# Minibinder substitutions against a calcium-binding protein from Dankookia rubra

Target, the Dankookia rubra calcium-binding protein: MQPAPNQPMGFCLGLIFRRTTMGSRTGSDAHDVIFGSAGADLLSGMGGNDMLFGGAGADTIISGTNIDVLIGGAGADTFIFQRGDGADLIADARIGIDHVLIIGVEQDEVSFHAGEDGTLQAWYGGTDGSAADHGTITLSGYTMNDVGAMRDLFIFG

Starting minibinder, 89 residues: SRKERLRAQLRKDLAELEAITLEELMKELSKSVSEADIIDLYEMTMDTAEAIRQALETDASEEVLENLVRAKRGIMLYRNHMKNLRKNQ

A model of the two together, with the target as the first chain:
């Protein structure tokens, strides 16, 4: 099969590999694949189903809405979420090194659950068990046995 | 030698990605996420495979090859993540 497909306009931004630069990299409302540089970067997925790779350096990674996969890479990275961000995965969060910040959400608004495969999930923003503004952060490599250590990963405020 | 290792890995990755079909993903993921989400994953998979193919057919830089290895790993993480989400009833 010879693929020379007419890509939708969103694909032009979604799979574009960018030059190595320090600074901000922002996706679109389509699915995107965004790579950071070897330096400290700010990555934002915006809407859509995205993959964000921080690379080396102390990166700040904002998932955006919908289902995202976030990979911090080397360095002390900060993953930022807010209400309405959907169901996201952090593939490589490291307690004591990386941080997860949930903007506008207090510690008592976050609960921890086992996902279907036993992987630890932080549920945030829900107030009464409703899914209306409830987000989910799946933390690969962790289980409910690790809940006590989450205070060393999460920053609330 | 590092570039040669990345190219060898990407040949394996390409074969794996090209074997993935939309039908297979629909059967695996439809109880967990929406059809639109599955189509997005499939399209990202196809785009990644094409980018790998082009990189292997040209003399792509080591940085591009490394990013493509990461992108393929990301596809597999994404697929597994979607599979393990729980649709609210």
């Amino acid at each position: 099969m010879q693929p020379a497909p007419n890509q939708p306009m969103g694909f032009c931004l979604g799979l574009i590999f960018r030059r190595t630069t320090m600074g901000s990299r922002t996706g679109s409302d389509a699915h995107d694949v965004i790579f950071g540089s070897a330096g400290a970067d700010l990555l934002s997925g915006m809407g859509g189903n995205d993959m964000l790779f921080g690379g080396a350096g102390a990166d700040t990674i904002i998932s955006g809405t919908n289902i995202d996969v976030l990979i911090g890479g080397a360095g002390a990275d900060t993953f930022i979420f807010q209400r309405g961000d959907g169901a996201d995965l952090i593939a490589d969060a490291r307690i004591g090194i990386d941080h997860v910040l949930i903007i506008g959400v207090e510690q008592d608004e976050v609960s921890f659950h086992a996902g279907e495969d036993g992987t630890l999930q932080a549920w945030y923003g829900g107030t009464d068990g409703s899914a209306a503004d409830h987000g989910t952060i799946t933390l690969s490599g962790y289980t409910m046995n690790d809940v006590g250590a989450m205070r060393d990963l999460f920053i609330f405020g | 030698s590092r570039k040669e290792r990345l190219r060898a890995q990407l040949r394996k990755d390409l074969a794996e990605l090209e074997a993935i079909t939309l039908e297979e993903l629909m059967k695996e993921l439809s109880k967990s996420v929406s059809e639109a989400d599955i189509i997005d994953l499939y399209e990202m998979t196809m785009d990644t495979a094409e980018a790998i193919r082009q990189a292997l057919e040209t003399d792509a830089s080591e940085e591009v090859l490394e990013n493509l290895v990461r992108a393929k790993r990301g596809i597999m993480l994404y697929r597994n993540h979607m599979k393990n989400l729980r649709k609210n009833q």

The site centres on target strands carrying the nonpolar side chains V33, F35, M51, F53, I67, V69 and L89. Target loops add the polar H31 and N49 and the acidic E116 and D117. The binder meets this surface with helix 3, helix 4 and the loop that follows. All structures and binding effects described here are computed, and none is an experimental measurement.

Each round starts from the parent sequence, the best design up to that point. Substitutions are always in the binder, and target residues are marked as such.

1. R70E improves the modelled interface. Both arginine and glutamate at this helix 4 position lie against target F53, so the contacts do not explain the gain. The site may prefer a shorter side chain or one without a positive charge. R70E enters the parent sequence.

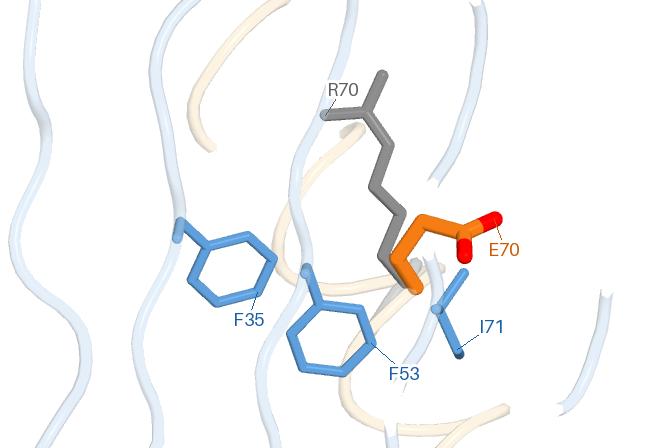
R70E beside target F35, F53 and I71, with the old side chain in gray, the new one in orange and target residues in blue. Each close-up shows one of several predicted models, with close polar atoms joined by dashes; a bond that most other predictions lack is treated as absent in the text.

2. S61Y leaves computed binding about the same. Neither serine nor the much larger tyrosine makes a lasting contact with the target from this loop position. The parent sequence keeps S61.

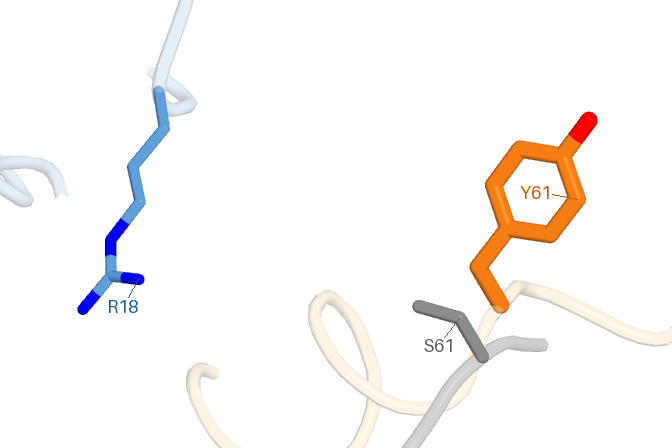
S61Y with target R18.

3. With Q54Y, computed binding goes down. The helix 3 glutamine only grazes target P8 and F11, whereas tyrosine rests on target M9, and binder V64 gains contact with target F17. The added packing does not pay off, perhaps because a rigid ring suits this spot less well than a flexible amide. Q54 stays.

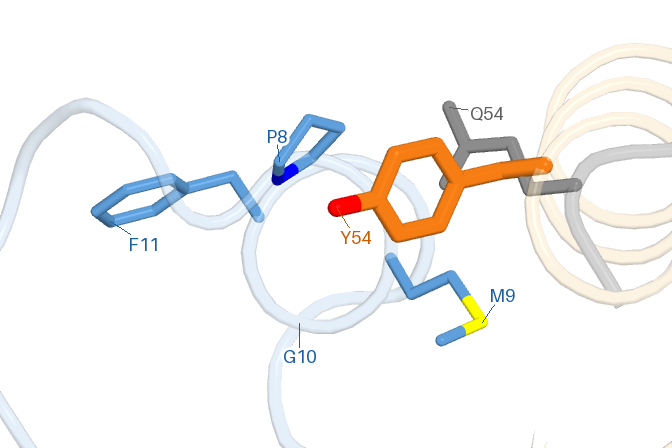
Q54Y with target P8, M9, G10 and F11.

4. L77I makes little difference to the modelled interface. Moving the side-chain branch on helix 4 trades contact with target I71 for contact with target A91, and binder D47 loses touch with target L15. The substitution is not kept.

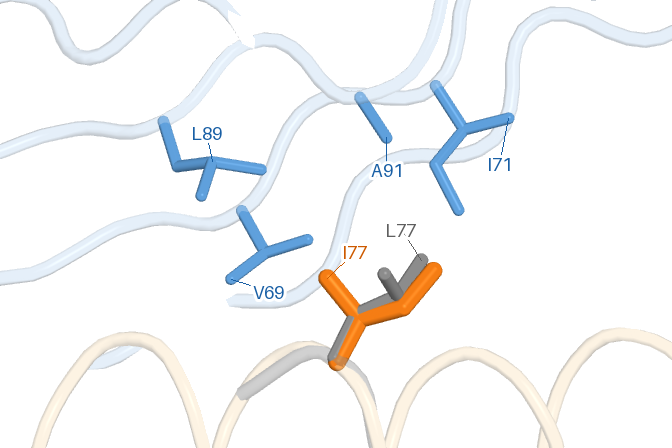
L77I among target V69, I71, L89 and A91.

5. Computed binding holds steady with K87E. The binder shifts on the target, but this loop residue has no stable partner with either charge, which may be why the reversal matters so little. K87 remains.

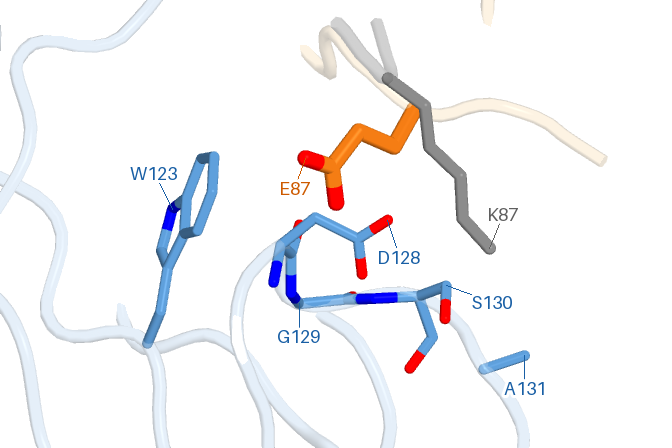
K87E with target W123, D128, G129, S130 and A131.

6. The modelled interface deteriorates with Q54I. Isoleucine settles against target F11, which glutamine only brushes. An aromatic and a branched aliphatic residue have now both fared worse here, suggesting that glutamine's polarity or flexibility is worth more than closer packing. Q54 is retained.

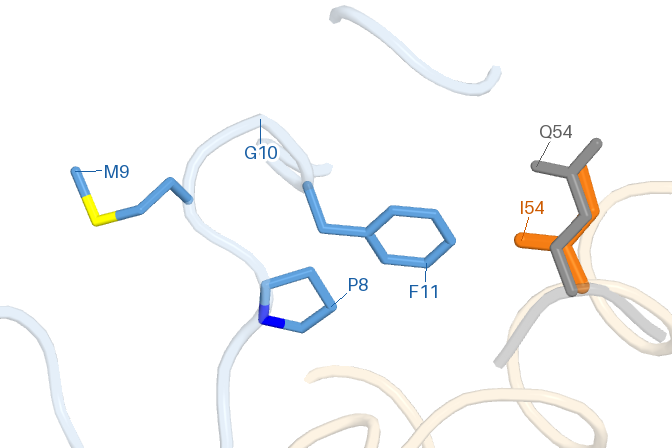
Q54I with target P8, M9, G10 and F11.

7. R86K has no clear effect on computed binding. The loop arginine lies against target E116, and lysine keeps that contact while forming a salt bridge, a pairing of opposite charges. Elsewhere, binder D47 parts from target L15. The parent sequence keeps R86.

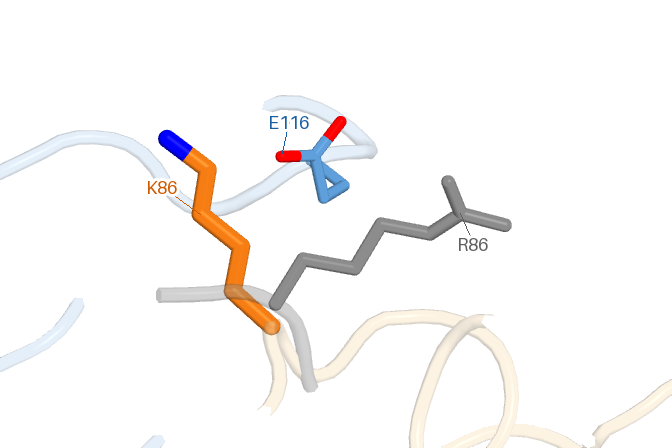
R86K beside target E116.

8. N67L+Y78I sends computed binding sharply down. On helix 4, Y78 contacts target N49, M51, I67 and V69 and hydrogen-bonds to the backbone of target D50 and I67. Isoleucine reaches only target V69. Leucine at 67 keeps asparagine's contact with target F35 and adds target F17. Binder V33 and L77 gain contacts, while binder E43 and D47 lose theirs with target H31 and L15. The short, branched residue at 78 is a plausible cause, but the round does not separate the two substitutions. Both are dropped.

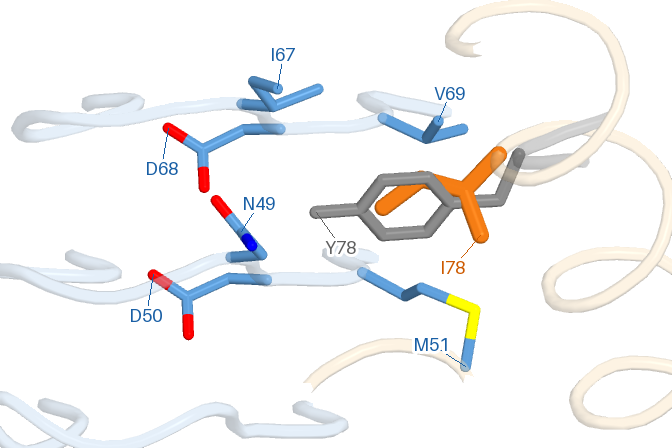
Y78I with target N49, D50, M51, I67, D68 and V69.

9. With L85N, the modelled interface deteriorates badly. Leucine, just past helix 4, sits against target I67 and A87, which asparagine scarcely reaches. Binder D37 also loses target I67, and binder D47 loses target L15. A small polar amide is probably poor cover for this nonpolar patch. L85 stays.

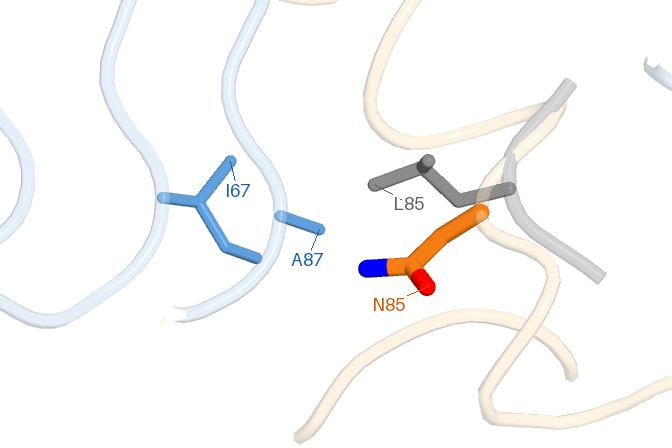
L85N beside target I67 and A87.

10. D47E+V64E makes computed binding go up. Glutamate at 47 on helix 3 keeps aspartate's contact with target L15 and, one methylene longer, hydrogen-bonds to target H31. Position 64 on helix 4 has no persistent target contact before or after, and binder H81 loses contact with target D88. The new hydrogen bond could explain the gain, though neither substitution is tested alone. Both join the parent sequence.

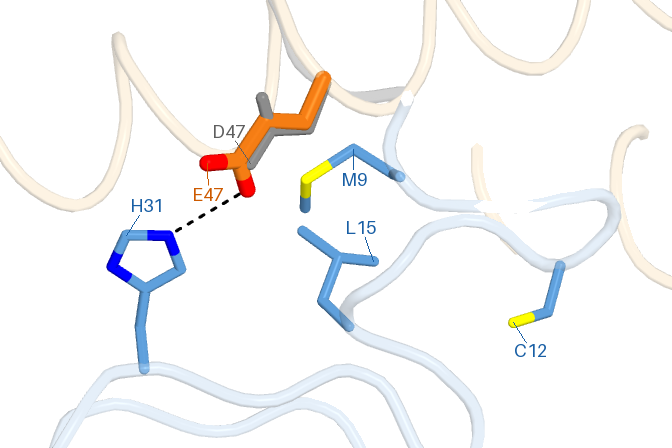
D47E with target M9, C12, L15 and H31.

11. The modelled interface is essentially unchanged by T48V. The helix 3 threonine has no steady partner on the target, and valine only skims target M51, probably too lightly for its extra nonpolar surface to count. T48 is kept.

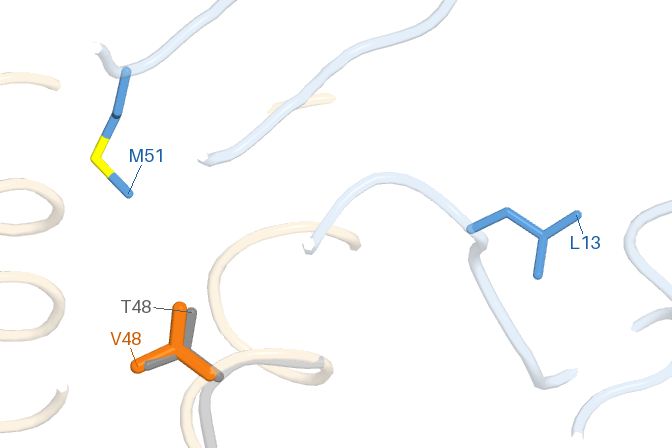
T48V with target L13 and M51.

12. Computed binding goes down with E70I. Isoleucine meets target F53 just as glutamate does, while binder E47 loses contact with target L15. A more hydrophobic residue is not automatically a better neighbour for an aromatic ring, and branching close to the backbone may fit this helical position poorly. E70 stays.

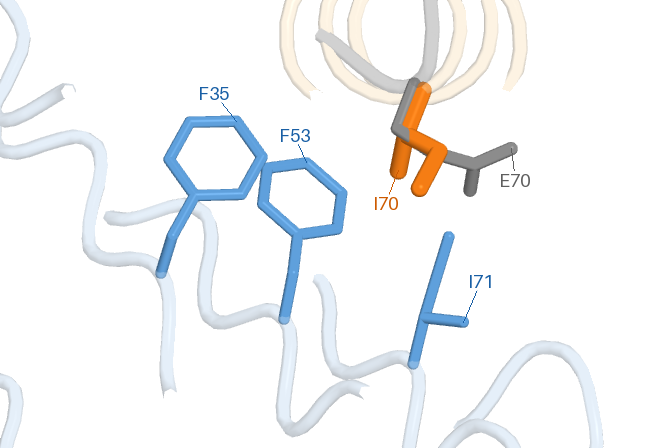
E70I with target F35, F53 and I71.

13. A51D leaves computed binding roughly level. Aspartate reaches from helix 3 to target L15, where alanine has no lasting contact, but binder E47 loses its own contact with that residue. The two changes may cancel, and A51 remains.

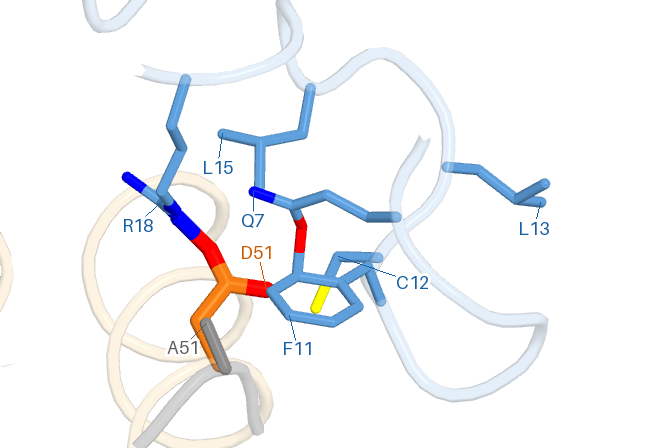
A51D with target Q7, F11, C12, L13, L15 and R18.

14. R86K, tried on the updated parent sequence, again leaves the modelled interface much as it is. This time arginine holds the salt bridge to target E116 and lysine hardly reaches it. Together with round 7, this suggests that the bridge contributes little. R86 is retained.

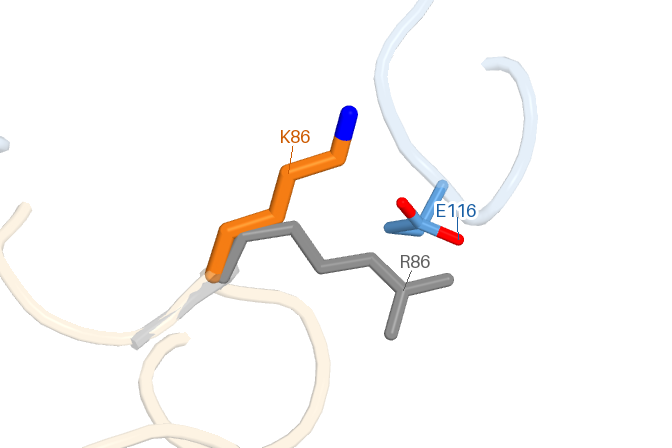
R86K and target E116.

15. The modelled interface improves with Y78M. Methionine gives up tyrosine's hydrogen bonds to the target backbone and its packing against target D50, M51 and I67, but keeps target N49 and V69 and adds target D68. Nearby, binder L77 gains target V69 and L89, and binder H81 regains target D88. A slim, flexible side chain may let helix 4 settle better on the strands, and the hydrogen bonds appear dispensable. Y78M is carried forward.

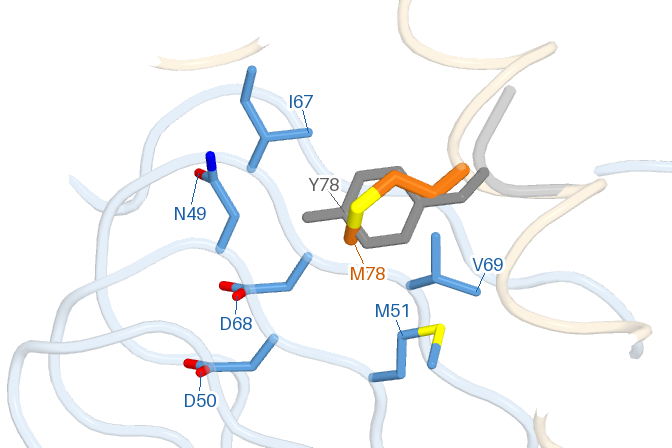
Y78M with target N49, D50, M51, I67, D68 and V69.

16. K3R+E70M produces no appreciable change in computed binding. Position 3 on helix 1 has no stable target contact with either residue. Methionine at 70 keeps target F53 and adds target I71. Unless K3R masks a loss, position 70 seems not to require a negative charge. Neither substitution is adopted.

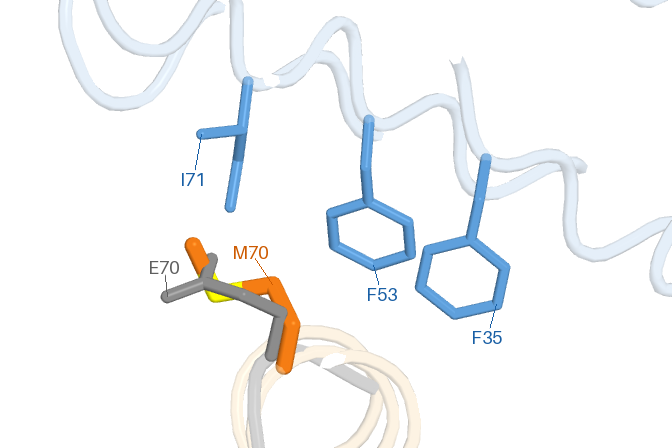
E70M with target F35, F53 and I71.

17. With E63A+H81R, computed binding goes down steeply. Both positions are on helix 4. Alanine removes the salt bridge between binder E63 and target R18. Arginine at 81 keeps target L89 but loses histidine's contact with target D88 and its hydrogen bond to the backbone of target A87, bonding instead to target T136 and T138. The binder shifts, and its L77 leaves target I71. Either substitution or both could be responsible, and neither is kept.

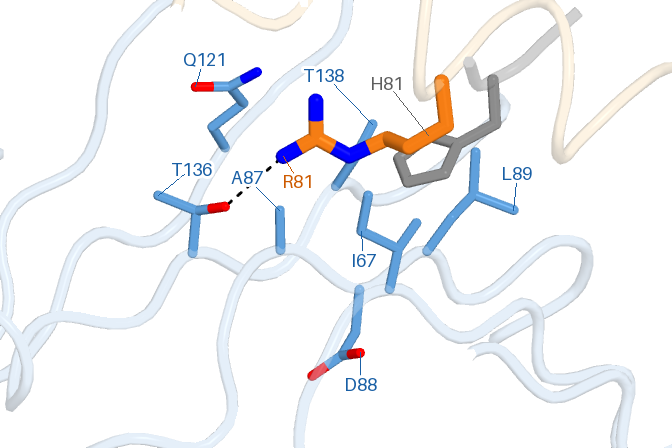
H81R with target I67, A87, D88, L89, Q121, T136 and T138.

The best design overall is the parent sequence from round 15, D47E+V64E+R70E+Y78M. Its modelled interface is greatly improved over the start and is predicted with confidence.

Final sequence: SRKERLRAQLRKDLAELEAITLEELMKELSKSVSEADIIDLYEMTMETAEAIRQALETDASEEELENLVEAKRGIMLMRNHMKNLRKNQ

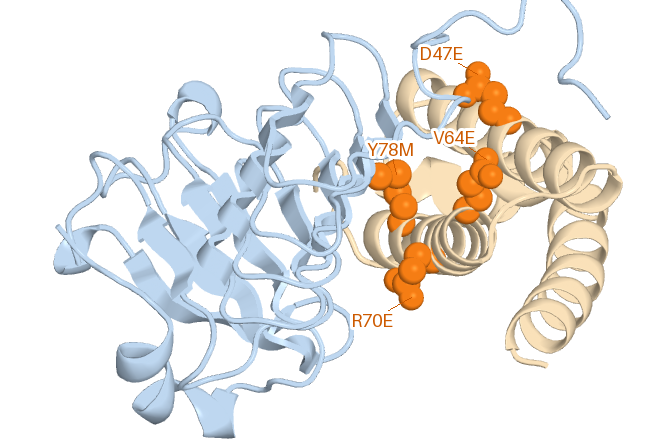
The final complex, with the target in pale blue, the binder in pale orange and the side chains that differ from the start as orange spheres.

The predictions favor a binder that lays nonpolar side chains along the target's strands: I75 on target M51, L77 on target V69, I71 and L89, M78 on target V69, M82 on target I67, and L85 on target I67 and A87. Among these, single substitutions most clearly support leucine at 85 and flexible methionine at 78. Position 70, facing target F53, appears to suit an unbranched side chain without a positive charge, such as glutamate or possibly methionine.

Around this core, the favored model uses polar side chains. Binder D37, D40 and E47 provide hydrogen bonds to the target's H31 and N49 region, Q54 bonds to target Q7, H81 to the backbone of target A87, and N84 to target D117, while E63 pairs with target R18. Support for binder E47, E63 and H81 comes only from paired substitutions, and D37, D40 and N84 are never varied.

The predictions argue against asparagine at 85, tyrosine or isoleucine at 54, arginine or isoleucine at 70, and the combinations N67L+Y78I and E63A+H81R. They also suggest that an added contact is not enough by itself, so each substitution is best judged together with what its neighbours gain or lose.